An antibody Fv against a bacterial Rieske domain-containing protein

The target, a bacterial Rieske domain-containing protein or one domain of it: MEDFVPVKKVSELPPGKMTWVSVEGERVLLANVEGMFYALEDVCGHQRVALSKGSLEGYEVECPLHFARFDVRTGEFMLGPVAEDVPTYDVRVEDDTVYVKREPND

The starting Fv: VH: QVQLVQSGAEVKKPGASVKVSCKAFGYTFTDYYIHWVRQAPGQGLEWVGWIKASSGNINYAQKFQGRVTMTRDTSISTAYMELSRLRSDDTAVYYCARDKLRPRRIDIWGQGTMVTVSS VL: DIQMTQSPSSVSASVGDRVTIACRASESVRRDLNWYQQRPGKAPQLLIYAASKLQSGVPSRFSGSGSGTDFTLTINSLQPEDFATYYCQQGFDMPRTFGGGTKLEIK

Computed backbone of the complex, before any changes:
Amino acid sequence: MEDFVPVKKVSELPPGKMTWVSVEGERVLLANVEGMFYALEDVCGHQRVALSKGSLEGYEVECPLHFARFDVRTGEFMLGPVAEDVPTYDVRVEDDTVYVKREPND
Amino acid sequence: QVQLVQSGAEVKKPGASVKVSCKAFGYTFTDYYIHWVRQAPGQGLEWVGWIKASSGNINYAQKFQGRVTMTRDTSISTAYMELSRLRSDDTAVYYCARDKLRPRRIDIWGQGTMVTVSS
Amino acid sequence: DIQMTQSPSSVSASVGDRVTIACRASESVRRDLNWYQQRPGKAPQLLIYAASKLQSGVPSRFSGSGSGTDFTLTINSLQPEDFATYYCQQGFDMPRTFGGGTKLEIK
Repeated sequence: MEDFVPVKKVSELPPGKMTWVSVEGERVLLANVEGMFYALEDVCGHQRVALSKGSLEGYEVECPLHFARFDVRTGEFMLGPVAEDVPTYDVRVEDDTVYVKREPND
Repeated sequence: QVQLVQSGAEVKKPGASVKVSCKAFGYTFTDYYIHWVRQAPGQGLEWVGWIKASSGNINYAQKFQGRVTMTRDTSISTAYMELSRLRSDDTAVYYCARDKLRPRRIDIWGQGTMVTVSS
Repeated sequence: DIQMTQSPSSVSASVGDRVTIACRASESVRRDLNWYQQRPGKAPQLLIYAASKLQSGVPSRFSGSGSGTDFTLTINSLQPEDFATYYCQQGFDMPRTFGGGTKLEIK
């Protein structure tokens, strides 16, 4: 937990919703999909817009600008204009609090 | 131990094509993107594009769109860059380099391949 | 495209000197800013990534700072092997772009 920061209460982000949170001064997308939380760098891999301003359908987030789609579990580009994968962050939940790792995954 | 080894120097005439290879050693090739970056004699560095080694997805700088093709063969851990319709201002050293995106950094570079385009 | 502007384009210095090199991005690149060293006839080598993190094997006399649009590479107590060209590069957006380079020459 020393490598993690608290970012949100579980109750503040219902299933099927996403938002952004601040981790070490960087924007991080946080999504709740069927009760599981996932985190990505909040930048579209196609063009630099906030990915969290798009839409979430199932496990896929869609960029608002040109509609590239990324899997929130892996950050992988899935569909649309060819894009760079989006870095992921580890997420943990303890006592109704969502924690995000300070550094993105390798 | 980790290294990228490129094919040898090429001399080409205008209008021809060149294909440069970049073989990876000492790491899991499919975990990385391969960038191609060129440097004309006495000039700075210019990004050509990247290929995602696992999927083959590509992104080219606009300047090279329509003339460059990047491919890879995962069975031999090798990336390729082909540049067609060569002209004299394509004379440069062409580097391949790897990047895992986490964090975004191009950490290992090949030794470079000199491509000379002359009449 | 995000333009990267380096200054100065060249600098003359002596062994033992402290040198700073500036890099400015036309738009915020957050902390996705890398620094490379290139010796004559050699491939570039990564020195600094994520604006301020030292790459493994790079001497501690190299340091980087900045975020957003303004970045600095500092070399303390120059050594003979430090006379090279230095490039900044943003990794935030596509296409990746490099600064024009700073040639560090022996005085």

Heavy-chain residues carry the prefix H:, light-chain residues L:, and target residues none. Numbering runs sequentially along each chain. Every structure and every change in binding here comes from prediction rather than measurement.

The site is mostly loop and distinctly acidic. In the starting model, H:Tyr33, H:Trp50 and H:Asn57 lie against the stretch from Val82 to Asp85. H:Lys52 forms salt bridges with Glu76 and Asp85, H:Arg104 with Glu41 and Glu84, and L:Arg96 with Glu84. The light chain also reaches Glu26, Glu103 and the basic Arg48. Each trial is built on, and compared with, the best design so far, which I call the parent sequence.

The first trial is H:p.Lys100His, and what it does, basically, is cut predicted binding sharply. This CDR-H3 lysine rests against Asp106, whereas with histidine the Fv finds no convincing placement on the target. Histidine is shorter and mostly neutral, so I suspect the loss of positive charge near an acidic surface, although the lysine makes no salt bridge.

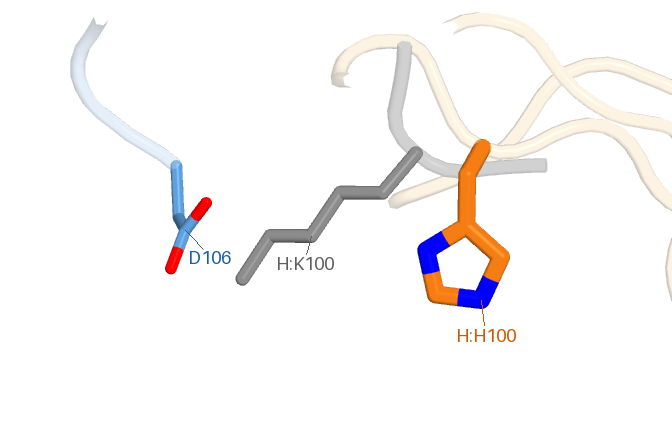
H:p.Lys100His beside Asp106, with the old side chain in gray, the new one in orange and the target in blue. These views use one predicted model apiece and draw its polar contacts as dashes; a bond that most other predictions lack is treated as absent in the text.

Under the paired replacements H:p.Ile58Ala and L:p.Phe92Ile, the modelled interaction is essentially undisturbed, and the parent sequence stays. Isoleucine and alanine alike only graze Val82 from H:58. At L:92, packing against Arg48 gives way to packing against Val43, a natural partner for isoleucine. H:Trp50 also gains contact with Val82, and H:Asn59 hydrogen-bonds to that residue's backbone, but the exchanges seem to even out.

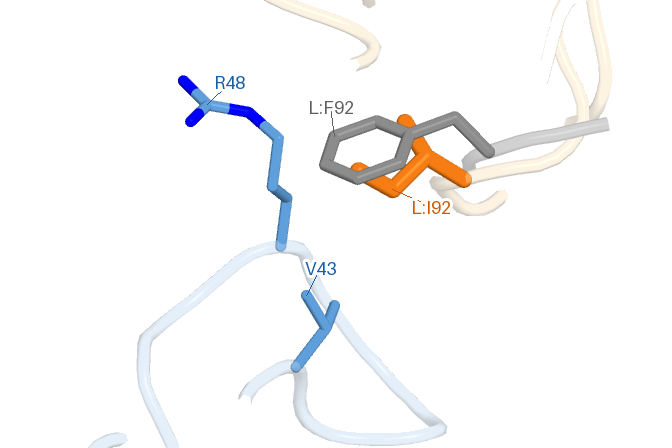
L:p.Phe92Ile with Val43 and Arg48.

For H:p.Lys52Gln, the computed call is far worse. The CDR-H2 lysine pairs with both Glu76 and Asp85, and the variant yields no reliable complex. Glutamine can donate hydrogen bonds but cannot offset the charge of neighbouring carboxylates, which is probably what this position requires.

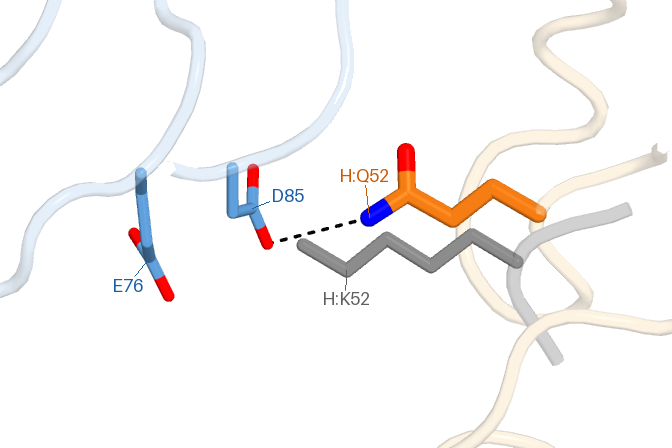
H:p.Lys52Gln with Glu76 and Asp85.

Now, when it comes to H:p.Pro103Ala, predicted binding gets better, and the replacement enters the parent sequence. Neither residue holds a lasting contact with the target. Next door, however, H:Arg102 gains a salt bridge to Asp85 and packing against Asp85 and Val86, while leaving Asn105. H:Leu101 comes off Glu84, and H:Tyr33 loses a hydrogen bond to Asp85. My reading is that lifting proline's backbone restraint lets CDR-H3 settle more favorably.

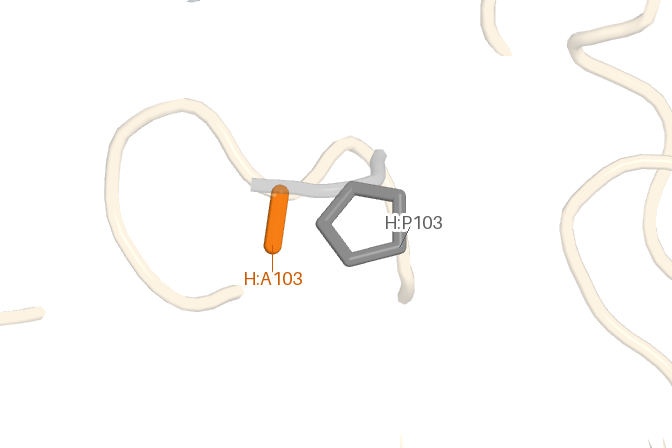
H:p.Pro103Ala, with the old binder superposed on the new pose and no target residue near enough to draw.

With H:p.Arg102Leu installed, the Fv is expected to be a far inferior binder. Leucine still lies along Asp85, Val86 and Pro87, but it can make neither arginine's salt bridge to Asp85 nor its hydrogen bond to the Thr74 backbone. Packing alone is apparently not enough here.

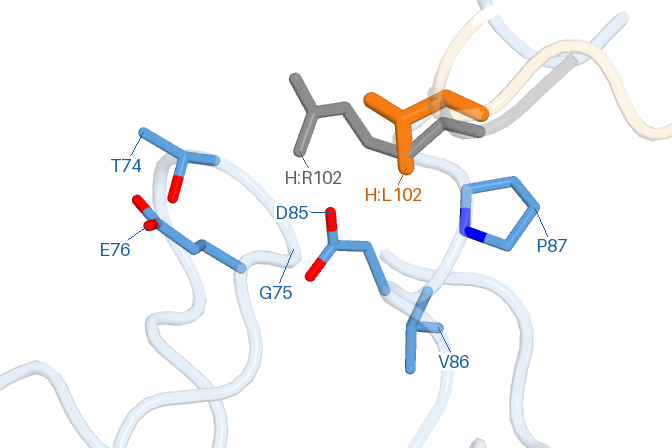
H:p.Arg102Leu amid Thr74 to Glu76 and Asp85 to Pro87.

If H:p.Lys52Ile were made, binding would, by prediction, be severely compromised. In the current parent sequence the lysine bridges to Asp85, and with isoleucine no trustworthy binding mode emerges. A polar and a hydrophobic substitute have now fared alike, which points to the missing charge.

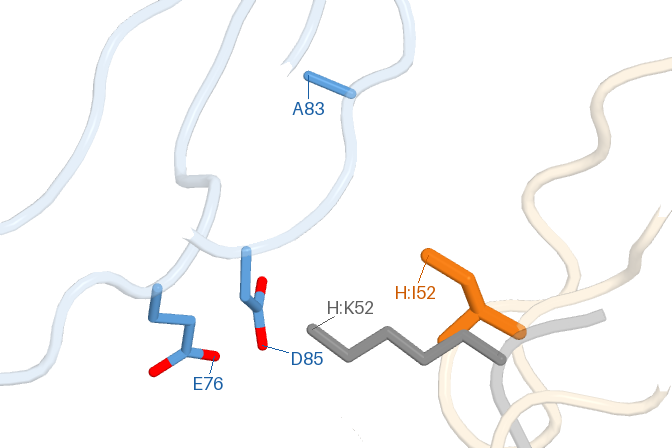
H:p.Lys52Ile with Glu76, Ala83 and Asp85.

What L:p.Arg31Asn does is reduce computed binding. This CDR-L1 arginine has no persistent partner, and asparagine merely brushes Glu26, so the contacts do not explain the loss. Longer-range attraction to the acidic surface is one possibility.

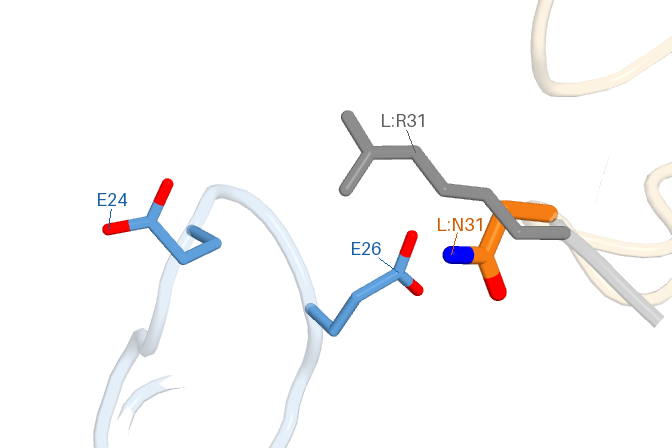
L:p.Arg31Asn near Glu24 and Glu26.

Due to H:p.Arg102Met, the modelled interaction is undermined, though less severely than with leucine. Methionine sits against Gly75, Asp85 and Pro87, again without the Thr74 hydrogen bond or the Asp85 salt bridge. Its flexible, unbranched chain may imitate the arginine stem better than leucine does, but it has nothing to stand in for the guanidinium tip.

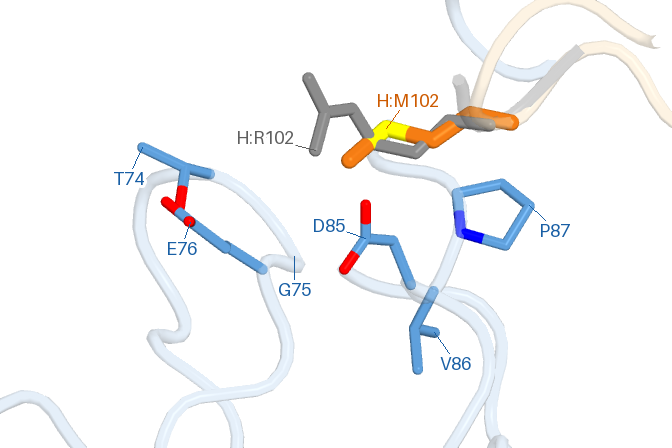
H:p.Arg102Met amid Thr74 to Glu76 and Asp85 to Pro87.

On H:p.Arg104Gln, the predicted verdict is far worse. The arginine bridges to Glu41 and leans on Pro87, at the price of lying near the like charge of Arg48. Glutamine should relieve that repulsion, yet the variant cannot be placed with confidence. The attraction to Glu41 presumably outweighs the penalty.

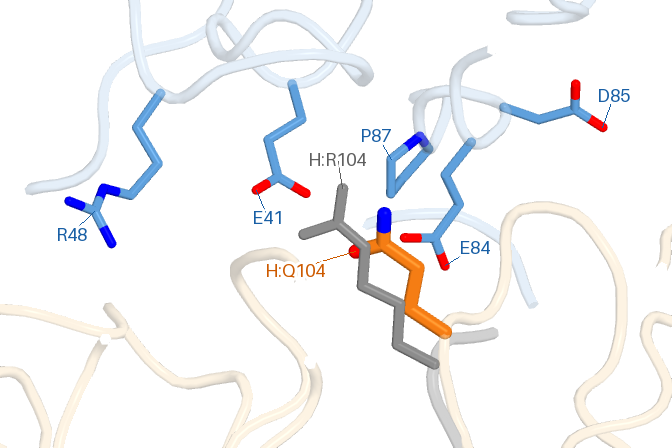
H:p.Arg104Gln with Glu41, Arg48, Glu84, Asp85 and Pro87.

As for H:p.Arg104Asn, computed binding gets much worse, and there is again no dependable complex to inspect. Asparagine is neutral and shorter still, so it seems no better equipped to take over the contacts with Glu41 and Pro87.

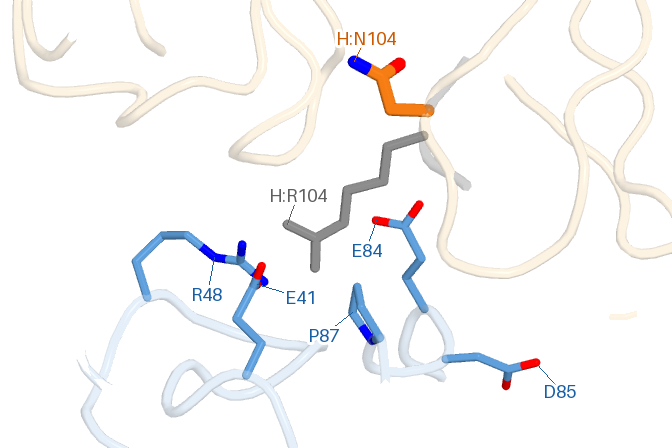
H:p.Arg104Asn superposed on the earlier design's pose, with Glu41, Arg48, Glu84, Asp85 and Pro87.

With H:p.Asn57Tyr and H:p.Arg102Gly installed together, the Fv is predicted to be an inferior binder. Tyrosine keeps the Val82 contact and adds Phe77, and H:Tyr33 recovers its hydrogen bond to Asp85. Glycine, though, surrenders arginine's hold on Thr74 and Asp85 to Pro87, and only skims Pro87 and Asn105. Given the other replacements at H:102, I suspect the glycine, but this trial cannot separate the two effects.

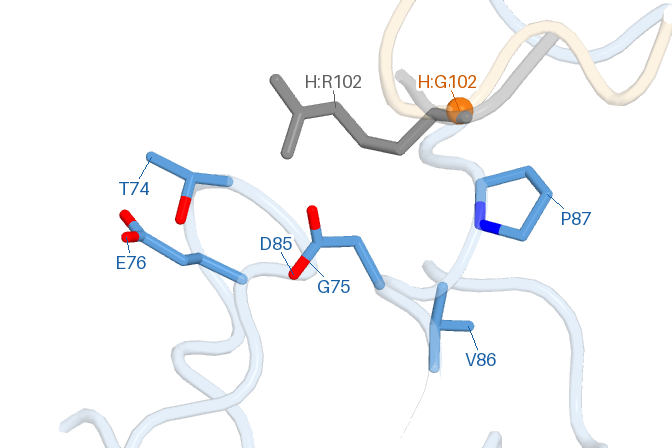
H:p.Arg102Gly amid Thr74 to Glu76 and Asp85 to Pro87.

Were H:p.Arg104Glu made, modelled binding would be badly compromised. The variant has no credible docked arrangement. Glutamate might in principle suit Arg48, but it would put a carboxylate where the partner of Glu41 used to be. Every substitute tried here removes both the positive charge and some reach, and either could matter.

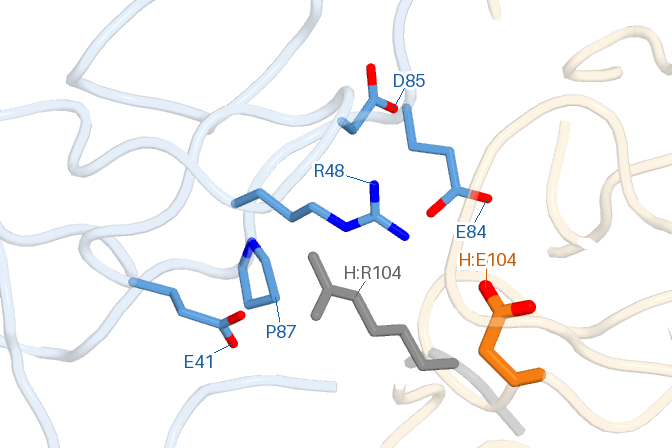
H:p.Arg104Glu with Glu41, Arg48, Glu84, Asp85 and Pro87.

What H:p.Ile106Phe and L:p.Arg96Lys do together is boost predicted binding, and both join the parent sequence. Neither side chain at H:106 engages the target steadily, and lysine at L:96 preserves the salt bridge to Glu84. Elsewhere, H:Tyr33 regains its hydrogen bond to Asp85 while H:Arg102 loses its salt bridge there, so that particular bridge appears dispensable. The loops may be repacking, but the contacts give no clear explanation, and neither replacement can be credited alone.

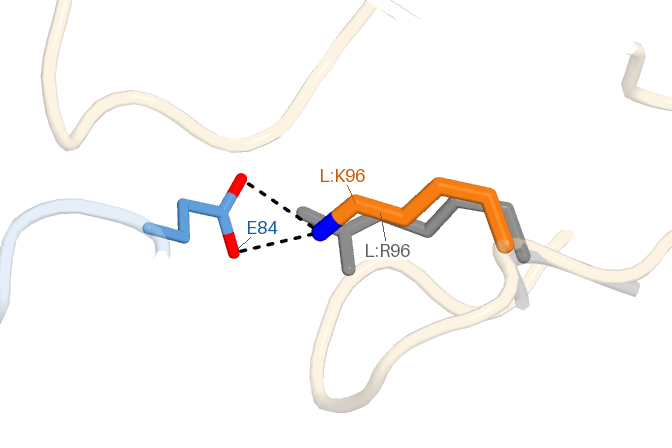
L:p.Arg96Lys beside Glu84.

After L:p.Ser28Thr and L:p.Asp93Arg, the computed interaction is largely undisturbed, and neither is kept. Threonine loses serine's glancing touch on Arg48. At L:93, where aspartate has no stable contact in this parent sequence, arginine packs against Arg48 and brings like charges together. Packing and repulsion may roughly cancel.

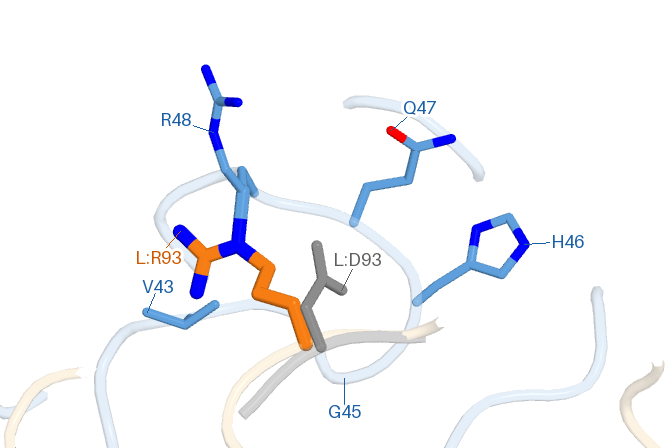
L:p.Asp93Arg with Val43 and Gly45 to Arg48.

For L:p.Arg30His, the predicted call is no real difference, so the arginine stays. It lies against Glu26, forms a salt bridge with it and hydrogen-bonds to the Arg27 backbone. Histidine keeps the packing and offers Glu26 a hydrogen bond, which seems sufficient at this part of the site.

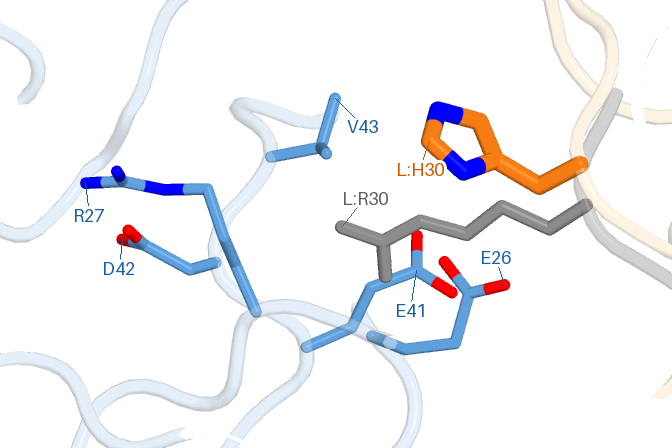
L:p.Arg30His with Glu26, Arg27 and Glu41 to Val43.

When it comes to H:p.Asp99Gln, modelled binding gets better, and the replacement is carried forward. The aspartate holds a negative charge close to Glu84, whereas glutamine hydrogen-bonds to that same residue. The likely gain is that a repulsion becomes an attraction, with the position remaining polar.

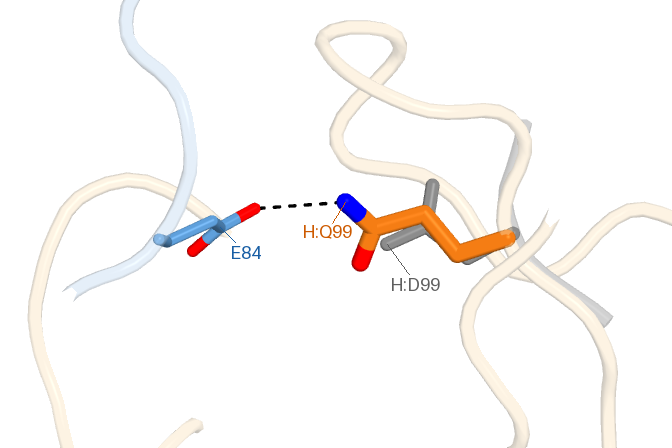
H:p.Asp99Gln beside Glu84.

The best design combines H:p.Asp99Gln, H:p.Pro103Ala, H:p.Ile106Phe and L:p.Arg96Lys: VH: QVQLVQSGAEVKKPGASVKVSCKAFGYTFTDYYIHWVRQAPGQGLEWVGWIKASSGNINYAQKFQGRVTMTRDTSISTAYMELSRLRSDDTAVYYCARQKLRARRFDIWGQGTMVTVSS VL: DIQMTQSPSSVSASVGDRVTIACRASESVRRDLNWYQQRPGKAPQLLIYAASKLQSGVPSRFSGSGSGTDFTLTINSLQPEDFATYYCQQGFDMPKTFGGGTKLEIK

It is predicted to bind far better than the starting Fv, although confidence in its modelled interface is only moderate.

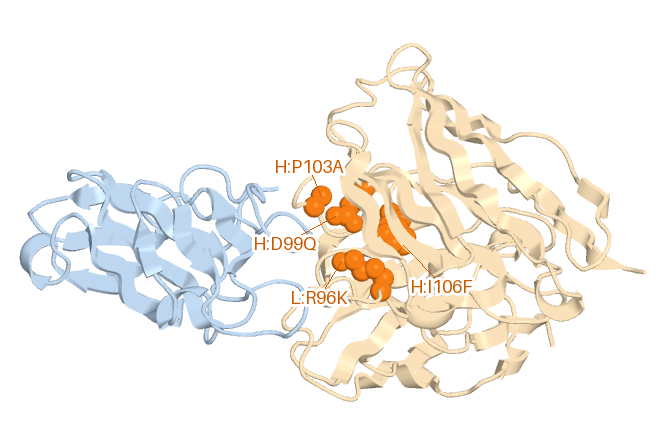
The whole final complex, with the target in pale blue, the binder in pale orange and the side chains that differ from the start as orange spheres.

The predictions favor a binder that meets this target's carboxylates with well-placed cations and hydrogen-bond donors. The centre is the Val82 to Pro87 loop, covered by the aromatic H:Tyr33 and H:Trp50, with Glu84 held by H:Gln99, H:Arg104 and L:Lys96. They favor lysine at H:52 for Glu76 and Asp85, arginine at H:104 for Glu41, and arginine at H:102, which both packs along the loop and reaches the Thr74 backbone. H:Lys100 and L:Arg31 are worth keeping, though their contacts do not show why. Behind the contact surface, they prefer alanine to proline at H:103, and H:Phe106 in company with L:Lys96.

They disfavor an acidic side chain facing Glu84 or Glu41, and trading the heavy chain's cations at H:52, H:100, H:102 or H:104 for neutral residues, even ones that preserve packing. The light chain looks more tolerant at L:30, L:92 and L:93, but extra positive charge beside Arg48 brings no evident predicted gain, so cations are best placed where the target is acidic.